# A nanobody on the Janibacter hoylei alpha/beta hydrolase

## The starting design and its footprint

The target is an alpha/beta family hydrolase from Janibacter hoylei; the sequence here may be only one domain of it. The binder is a nanobody of 124 residues. Both chains are numbered sequentially as shown, so antibody numbering schemes do not apply.

Target sequence: MGAARGLGCRAGSRWRWGAAGVLALSFPLIPPGKGEEASRIHELVPPVEAGLPVQVVQGARDAFGSPAKVLSRLRRELGDRADEVLAEQVRVDEAPGTHSFTDGDAVAAAVVDFWAPGP

Starting design: QVKLEESGGGSVQTGGSLRLTCAASGRTFRLYDMGWFRQAPGKEREFVSGIRRSGGPLGYADSVKGRFTISRDNAKNTVDLQMNSLKPEDTAIYYCAATRINIISGTEELFEYWGQGTQVTVSS

The two are predicted to dock like this:
Amino acid sequence: MGAARGLGCRAGSRWRWGAAGVLALSFPLIPPGKGEEASRIHELVPPVEAGLPVQVVQGARDAFGSPAKVLSRLRRELGDRADEVLAEQVRVDEAPGTHSFTDGDAVAAAVVDFWAPGP
Amino acid sequence: QVKLEESGGGSVQTGGSLRLTCAASGRTFRLYDMGWFRQAPGKEREFVSGIRRSGGPLGYADSVKGRFTISRDNAKNTVDLQMNSLKPEDTAIYYCAATRINIISGTEELFEYWGQGTQVTVSS
């Protein structure tokens, strides 16, 4: 599953969703075989700057970018703001699989956990 | 971002107990999933146990289930590993690790920050 649709899901090079937020499933951070110049991490910045909640769910073995790689690049992109943003607004979640998830129930559980009203 | 320091290692006889403590520095400790890994001589480092930022256990390696208990104290910024009924095969360097990723497994690659390790030696 590539970029997925949801609460303000991003497709292509522009954010077109309004008030709800961004859910990115299998975010295509860096295409296999490319280097950092092809990184798309900057595409997550506008919704963060707009104060929108952002969830990224990555397959543990995703060749476009593991969960750890996505987190690392997001921290670098946000700089000094990273701790605050990751505390309140943005979350990176791991799910089983590659760029194609192998456990849809695990993905659904992660999505519900982030977007559902908390206790 | 976070600095980890393990303590509580040492030597014990088979059947003994040890308690490892990982002290974390940083105001954002509550936002990290935490884990313990170990590396025996000549072996690859392996997941031992983890604990989610919510306080629930992430899991235990089969070889330690029922003998080891992980816990965390967000007020003290610590994660403990209580190790009971120790066996010679538990001999290893034990590492504390932390990640901001909300993980579902003890996959070593997902942990961002690591302590220096503490030696645990279990004699016959």
């Amino acid at each position: 599953m590539g970029a997925a649709r949801g609460l303000g899901c991003r497709a292509g090079s522009r954010w077109r969703w309004g008030a709800a937020g961004v859910l990115a499933l299998s975010f295509p951070l860096i295409p296999p075989g490319k280097g950092e110049e092809a990184s798309r991490i900057h595409e997550l910045v506008p919704p963060v700057e707009a104060g929108l909640p952002v969830q990224v769910v990555q397959g543990a073995r995703d060749a476009f970018g593991s969960p750890a790689k996505v987190l690392s690049r997001l921290r670098r992109e946000l700089g000094d703001r990273a701790d605050e943003v990751l505390a309140e607004q943005v979350r990176v979640d791991e799910a089983p699989g590659t760029h194609s998830f192998t456990d849809g129930d695990a993905v659904a559980a992660a999505v519900v956990d982030f977007w559902a009203p908390g206790p | 971002q976070v600095k980890l320091e393990e303590s509580g290692g040492g030597s014990v006889q088979t059947g003994g107990s040890l308690r490892l403590t990982c002290a974390a520095s940083g105001r954002t400790f509550r936002l990290y999933d935490m884990g313990w890994f170990r590396q025996a001589p000549g072996k690859e480092r392996e997941f031992v146990s983890g604990i989610r930022r919510s306080g629930g256990p992430l899991g235990y390696a089969d070889s330690v289930k029922g003998r080891f208990t992980i816990s965390r104290d967000n007020a003290k910024n610590t994660v403990d590993l209580q190790m009971n009924s120790l066996k010679p095969e538990d001999t290893a360097i034990y590492y504390c690790a932390a990640t901001r990723i909300n993980i579902i497994s003890g996959t070593e690659e997902l942990f961002e920050y690591w302590g220096q390790g503490t030696q645990v030696t279990v004699s016959s």

The structures and outcomes on this page are computed, not measured: each effect is read from an interface score given by a structure prediction model, and no experiment has confirmed any of them.

The starting design sits mostly on its long CDR3. The middle of that loop runs along a target strand, R91 to A95, where the binder's N102 pairs backbone to backbone with V92 and E94. On one side, I101 fills a greasy patch made by P67, A68, L71 and V92. On the other, I104 covers E94, A95 and P96. R100 reaches the acidic helical stretch around D83 and L86, and E112 forms a salt bridge with R75. CDR1 adds little beyond L31, which rests on A87.

## CDR1 beside the helices

The first design carries Y32Q. In the baseline, the binder's Y32 only grazes the target's R75. Within the binder, the Y32Q change is predicted to decrease affinity for the target, and the baseline stays as it is. The model does not settle on a position for Q32. With so slight a contact to begin with, the contacts do not really explain the drop.

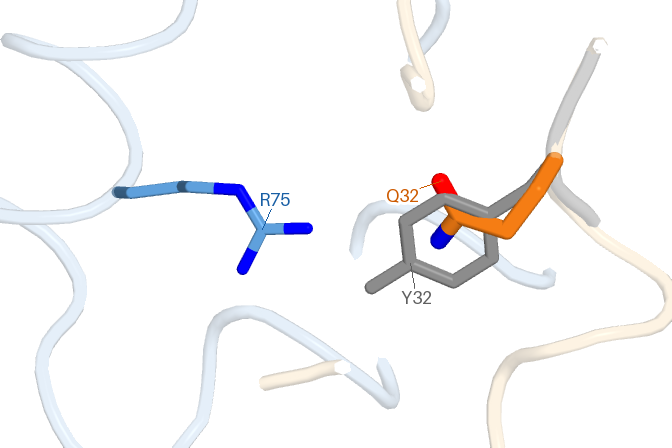
Y32Q in close-up, with the old side chain in gray, the new one in orange and the target's R75 in blue. The close-ups each come from a single predicted structure, whose polar contacts are dashed; only those that persist from model to model count as bonds in the text.

## CDR3 along the strand

The next design carries S105R. The baseline S105 holds the target's E94 twice, through a backbone hydrogen bond and through its side chain. The S105R variant is predicted to lose affinity for the target, so it is not kept. R105 makes only marginal contact with E94, and the neighboring I101 lets go of V92. Arginine's opposite charge might have been expected to suit E94, but it apparently does not make up for the hydrogen bonds of the small serine.

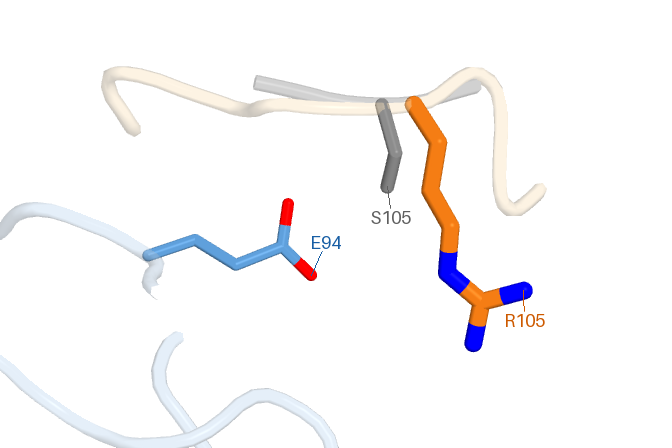
S105R in close-up, with the target's E94 drawn.

N102D changes the residue at the center of the strand pairing. Besides its backbone bonds to V92 and E94, N102 touches R91 and D93 and hydrogen-bonds to D93. It seems that the N102D variant binds the target far less strongly than the baseline, as predicted, and it is dropped. No reliable placement emerges for D102. A likely reason is repulsion, since the substitution puts a negative charge beside the target's D93.

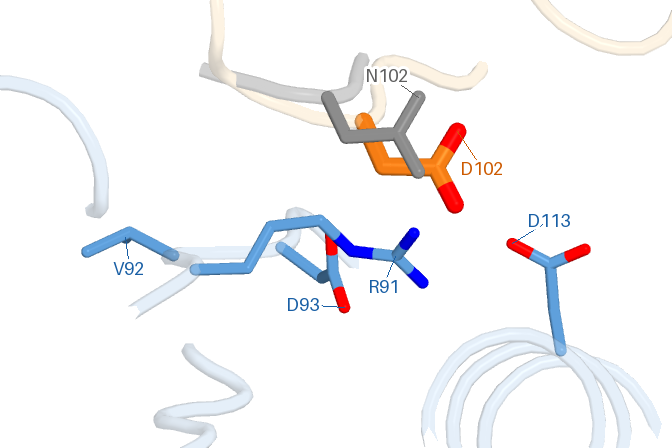
N102D in close-up, with the target's R91, V92, D93 and D113 drawn.

R100Y/S105N/L110Y alters three CDR3 positions together. R100 forms a salt bridge with D83 and lies against L86, though it is also close to the like-charged R75. S105 bonds to E94, and L110 touches P67 and E94. Quick pass on R100Y/S105N/L110Y: predicted to hurt binding, and by a wide margin. The baseline stands. None of the three new side chains is placed with confidence. Losing the charge that faces D83 may contribute, but the design cannot say which substitution does the damage.

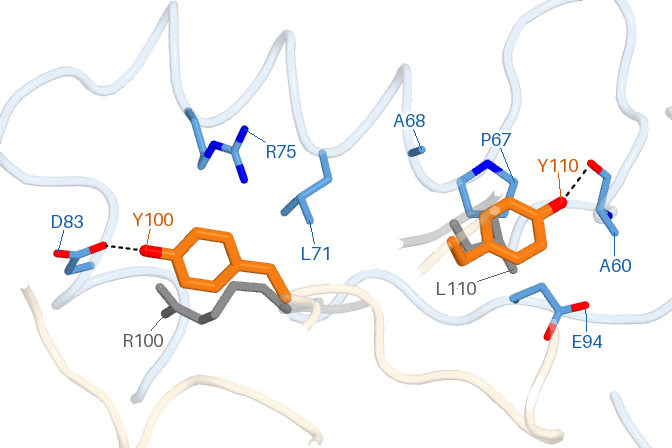
R100Y and L110Y in close-up, with the target's A60, P67, A68, L71, R75, D83 and E94 drawn.

## CDR1 at the acidic helix

T28Y returns to CDR1, where T28 makes no lasting contact with the target. Engineered into the baseline, the T28Y mutation is predicted to tighten binding to the target by a large step, and this design becomes the new baseline. Y28 now lies against D83 and A87. R100 gives up its salt bridge with D83 and instead hydrogen-bonds to the backbone of L86, while I101 loses V92. The gain plausibly comes from a large aromatic side chain covering helix surface that threonine left open.

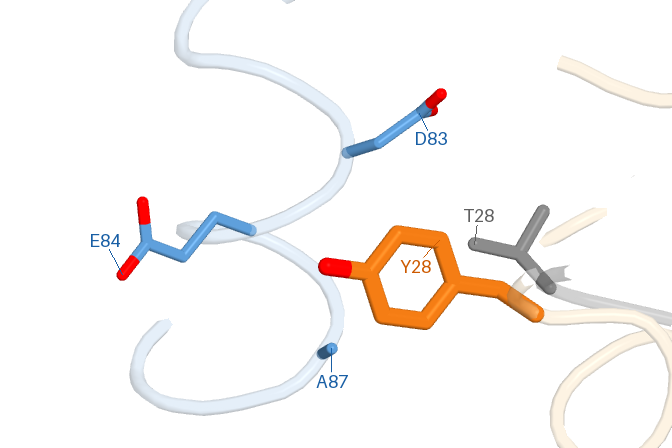
T28Y in close-up, with the target's D83, E84 and A87 drawn.

## Position 102 and its neighbors

N102R is tried on the baseline that carries Y28. N102 still pairs with V92 and E94, touches R91 and D93, and hydrogen-bonds to D93. Within the binder, the N102R change is predicted to decrease affinity for the target sharply, and it is not carried forward. R102 keeps the backbone pairing and the contacts with R91 and D93, but loses the hydrogen bond to D93. R100 swings back to its salt bridge with D83 and away from L86. The new positive charge sits close to R91 with no salt bridge of its own, which may explain the penalty.

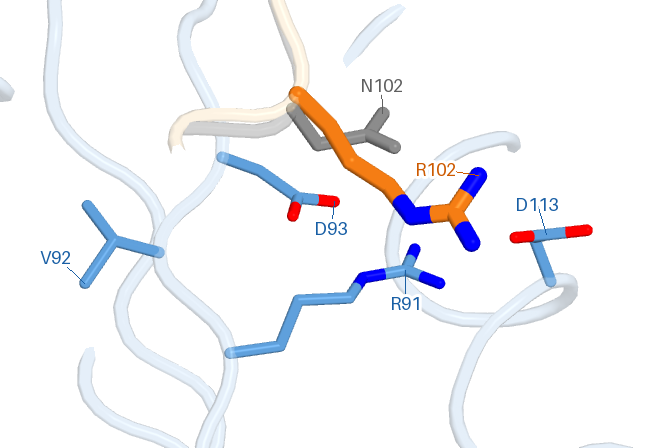
N102R in close-up, with the target's R91, V92, D93 and D113 drawn.

I103N changes the next residue along the loop, where I103 does little more than brush E94. The I103N variant is predicted to lose a great deal of affinity for the target, and the baseline is retained. N103 has no dependable position in the model. So large a drop from so small a contact is not explained by what the residue touches.

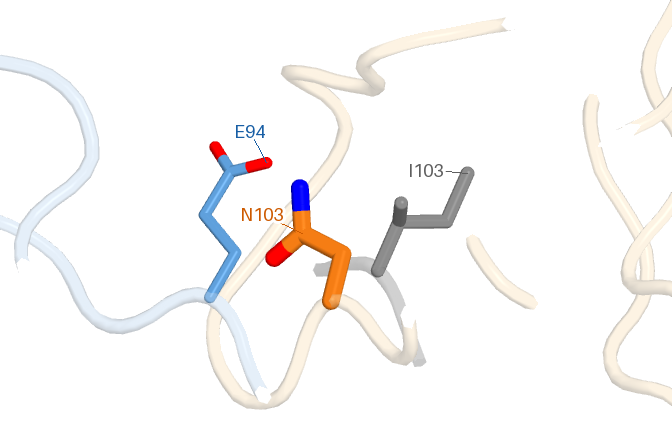
I103N in close-up, with the target's E94 drawn.

N102M puts a greasy side chain at the strand-pairing position, in place of the asparagine that bonds to D93. It seems that the N102M variant binds the target far less strongly than the baseline, again as a prediction, and it is set aside. M102 reaches A110 and D113 while still touching D93, but the pairing shifts: its backbone now bonds to D93 and E94, and the bond to V92 is gone. Y28 also loses D83, and R100 its bond to L86. A nonpolar side chain is probably a poor match for this charged part of the target.

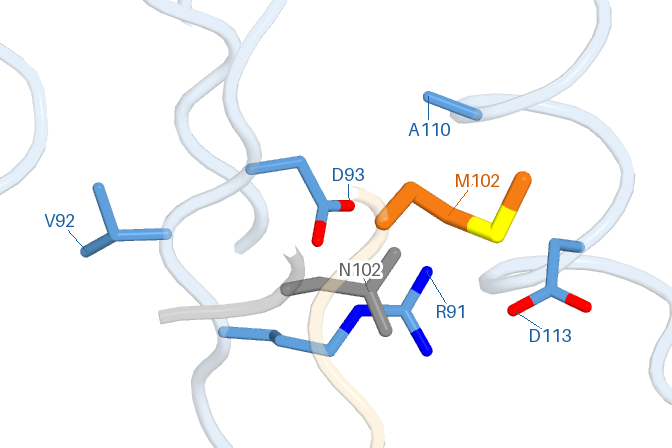
N102M in close-up, with the target's R91, V92, D93, A110 and D113 drawn.

## The far end of CDR3

I104K concerns the residue that covers E94, A95 and P96 and also holds E94 through a backbone hydrogen bond. Quick pass on I104K: predicted to hurt binding badly. The baseline is unchanged. K104 keeps the backbone bond and its contact with E94, but no longer covers A95 or P96. A charged side chain likely suits that small nonpolar surface less well than isoleucine, even with an acid next door.

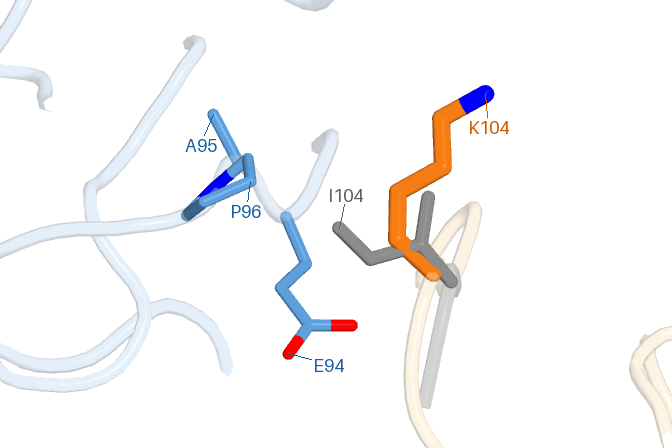
I104K in close-up, with the target's E94, A95 and P96 drawn.

## CDR1 and CDR3 together

Y28T/R100L/T107P restores the original threonine at 28 and makes two CDR3 substitutions. Y28 lies on D83 and A87, R100 bonds to the backbone of L86 and rests against its side chain, and T107 has no steady contact. Engineered into the baseline, the Y28T/R100L/T107P combination is predicted to loosen binding to the target, and it is not adopted. T28 now hydrogen-bonds to D83, and L100 sits against D83 rather than L86. R27 gains a salt bridge with E84, yet I104 loses P96. The smaller side chain at 28 no longer covers A87, a plausible part of the loss, but the three effects cannot be separated.

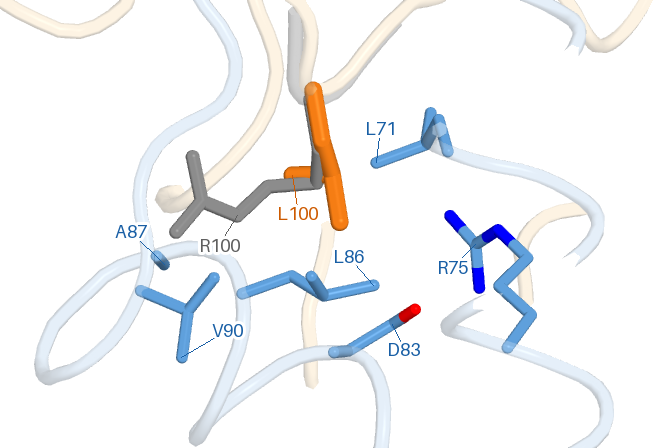
R100L in close-up, with the target's L71, R75, D83, L86, A87 and V90 drawn.

Y28G/R100L/I104R again removes the tyrosine, repeats the leucine at 100, and replaces the isoleucine that covers E94, A95 and P96. Within the binder, the Y28G/R100L/I104R change is predicted to decrease affinity for the target, so the baseline holds. G28 touches nothing steadily, while L100 does rest on L86. R104 keeps E94 and reaches A106, but gives up A95 and P96. Losing the aromatic contact at 28 and the nonpolar cover at 104 could both matter; the design does not isolate either.

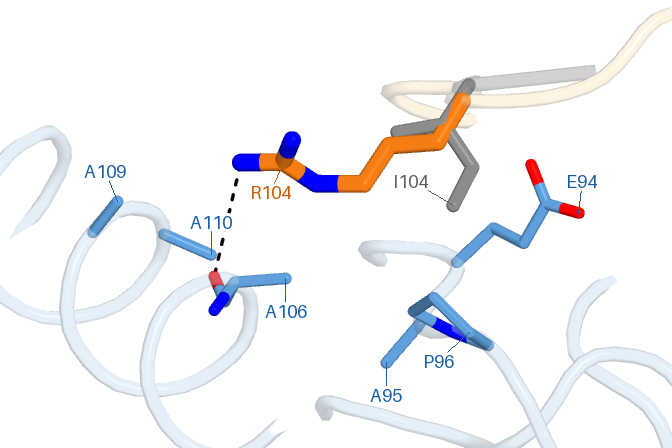
I104R in close-up, with the target's E94, A95, P96, A106, A109 and A110 drawn.

R100M changes position 100 on its own, with Y28 in place. The baseline R100 bonds to the backbone of L86 and lies against that residue. The R100M variant is predicted to gain affinity for the target and becomes the new baseline. M100 keeps the contact with L86 and drops the hydrogen bond. An uncharged, greasy side chain probably suits L86 better than an arginine that no longer has its salt bridge with D83.

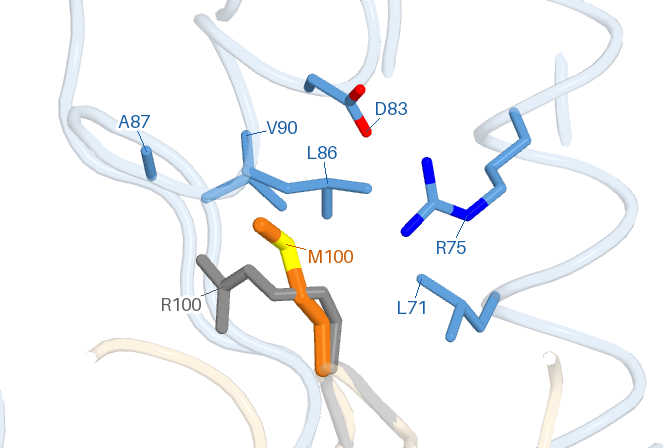
R100M in close-up, with the target's L71, R75, D83, L86, A87 and V90 drawn.

## CDR2, away from the contact surface

P57T is a substitution in CDR2, where P57 has no steady contact with the target. It seems that the P57T variant binds the target about as strongly as the baseline, by the same kind of prediction, and the baseline keeps its proline. T57 touches nothing on the target either, which fits the flat result.

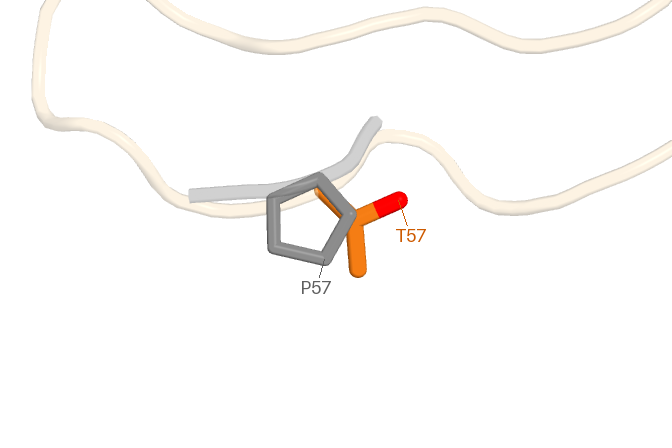
P57T in close-up, with no target residue near enough to be drawn.

## The strand and greasy patch revisited

L31S/I101L/N102R makes three substitutions at once. L31 rests on A87, I101 fills the patch of P67, A68 and L71, and N102 pairs with V92 and E94 while touching R91 and D93. Quick pass on L31S/I101L/N102R: predicted to help binding, and the design becomes the baseline. S31 still touches A87, and L101 adds V92 to its patch. R102 keeps the pairing and, though still close to R91, now forms salt bridges with D93 and D113. Those were absent when N102R was tried alone, beside R100, and may be what offsets the repulsion here. The share of each substitution remains unknown.

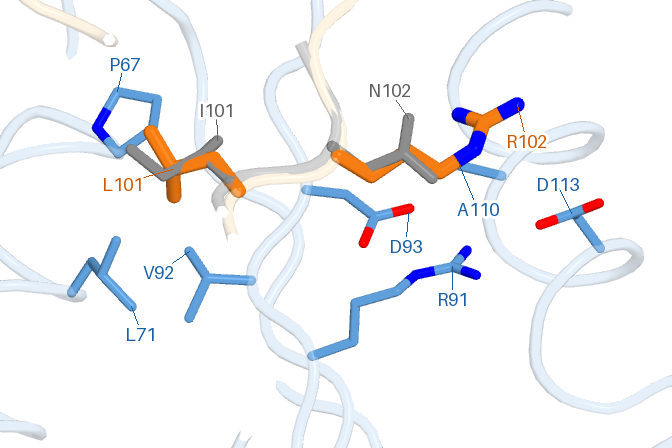
N102R and I101L in close-up, with the target's P67, L71, R91, V92, D93, A110 and D113 drawn.

R102H then replaces that arginine, with its two salt bridges and its nearness to R91. Engineered into the baseline, the R102H mutation is predicted to preserve binding to the target, with no clear difference either way, and R102 is kept. H102 retains the backbone pairing and the contacts with R91 and D93, but not the salt bridges. Easing the like-charge contact with R91 may balance their loss.

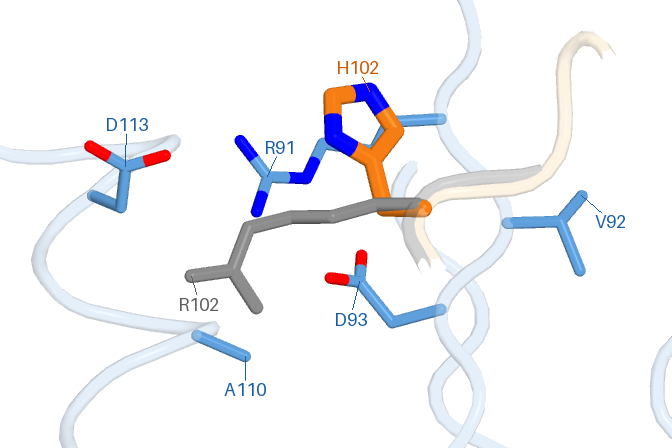
R102H in close-up, with the target's R91, V92, D93, A110 and D113 drawn.

## The final design

The best design overall is the L31S/I101L/N102R one, which also carries T28Y and R100M. It is predicted to bind far better than the starting design, with a confidently modelled interface.

Final design: QVKLEESGGGSVQTGGSLRLTCAASGRYFRSYDMGWFRQAPGKEREFVSGIRRSGGPLGYADSVKGRFTISRDNAKNTVDLQMNSLKPEDTAIYYCAATMLRIISGTEELFEYWGQGTQVTVSS

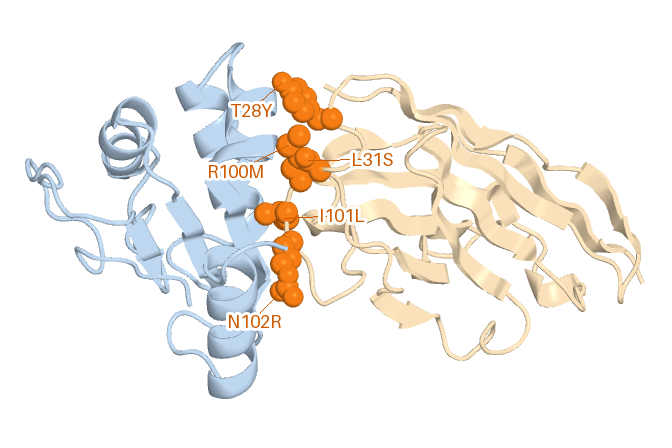
The whole final complex, with the target in pale blue, the binder in pale orange, and the side chains that differ from the start as orange spheres.

## What this target wants from a binder

The predictions favor a CDR3 that pairs with the target strand at V92 and E94 and sets its side chains to either side. Position 101 calls for a greasy side chain against P67, A68, L71 and V92; isoleucine and leucine both fill the patch, though their difference was never isolated. Position 104 favors isoleucine over A95 and P96, and lysine there is costly. Position 105 favors a small serine that can bond to E94, not a bulky arginine.

In CDR1, position 28 favors a large aromatic against D83 and A87. Tyrosine brings the largest single gain, and both designs that remove it fare worse, though other substitutions came along. Position 100, facing L86, favors methionine over arginine once Y28 is in place; tyrosine and leucine were tried only in combinations that lost.

Position 102 depends most on its surroundings. Aspartate and methionine are both costly there. Arginine is costly beside R100 but acceptable in the final setting, where histidine does about as well. What seems to matter is keeping the strand pairing while handling the mixed charges of R91, D93 and D113. Asparagine at 103 is also best avoided, although the contacts do not show why.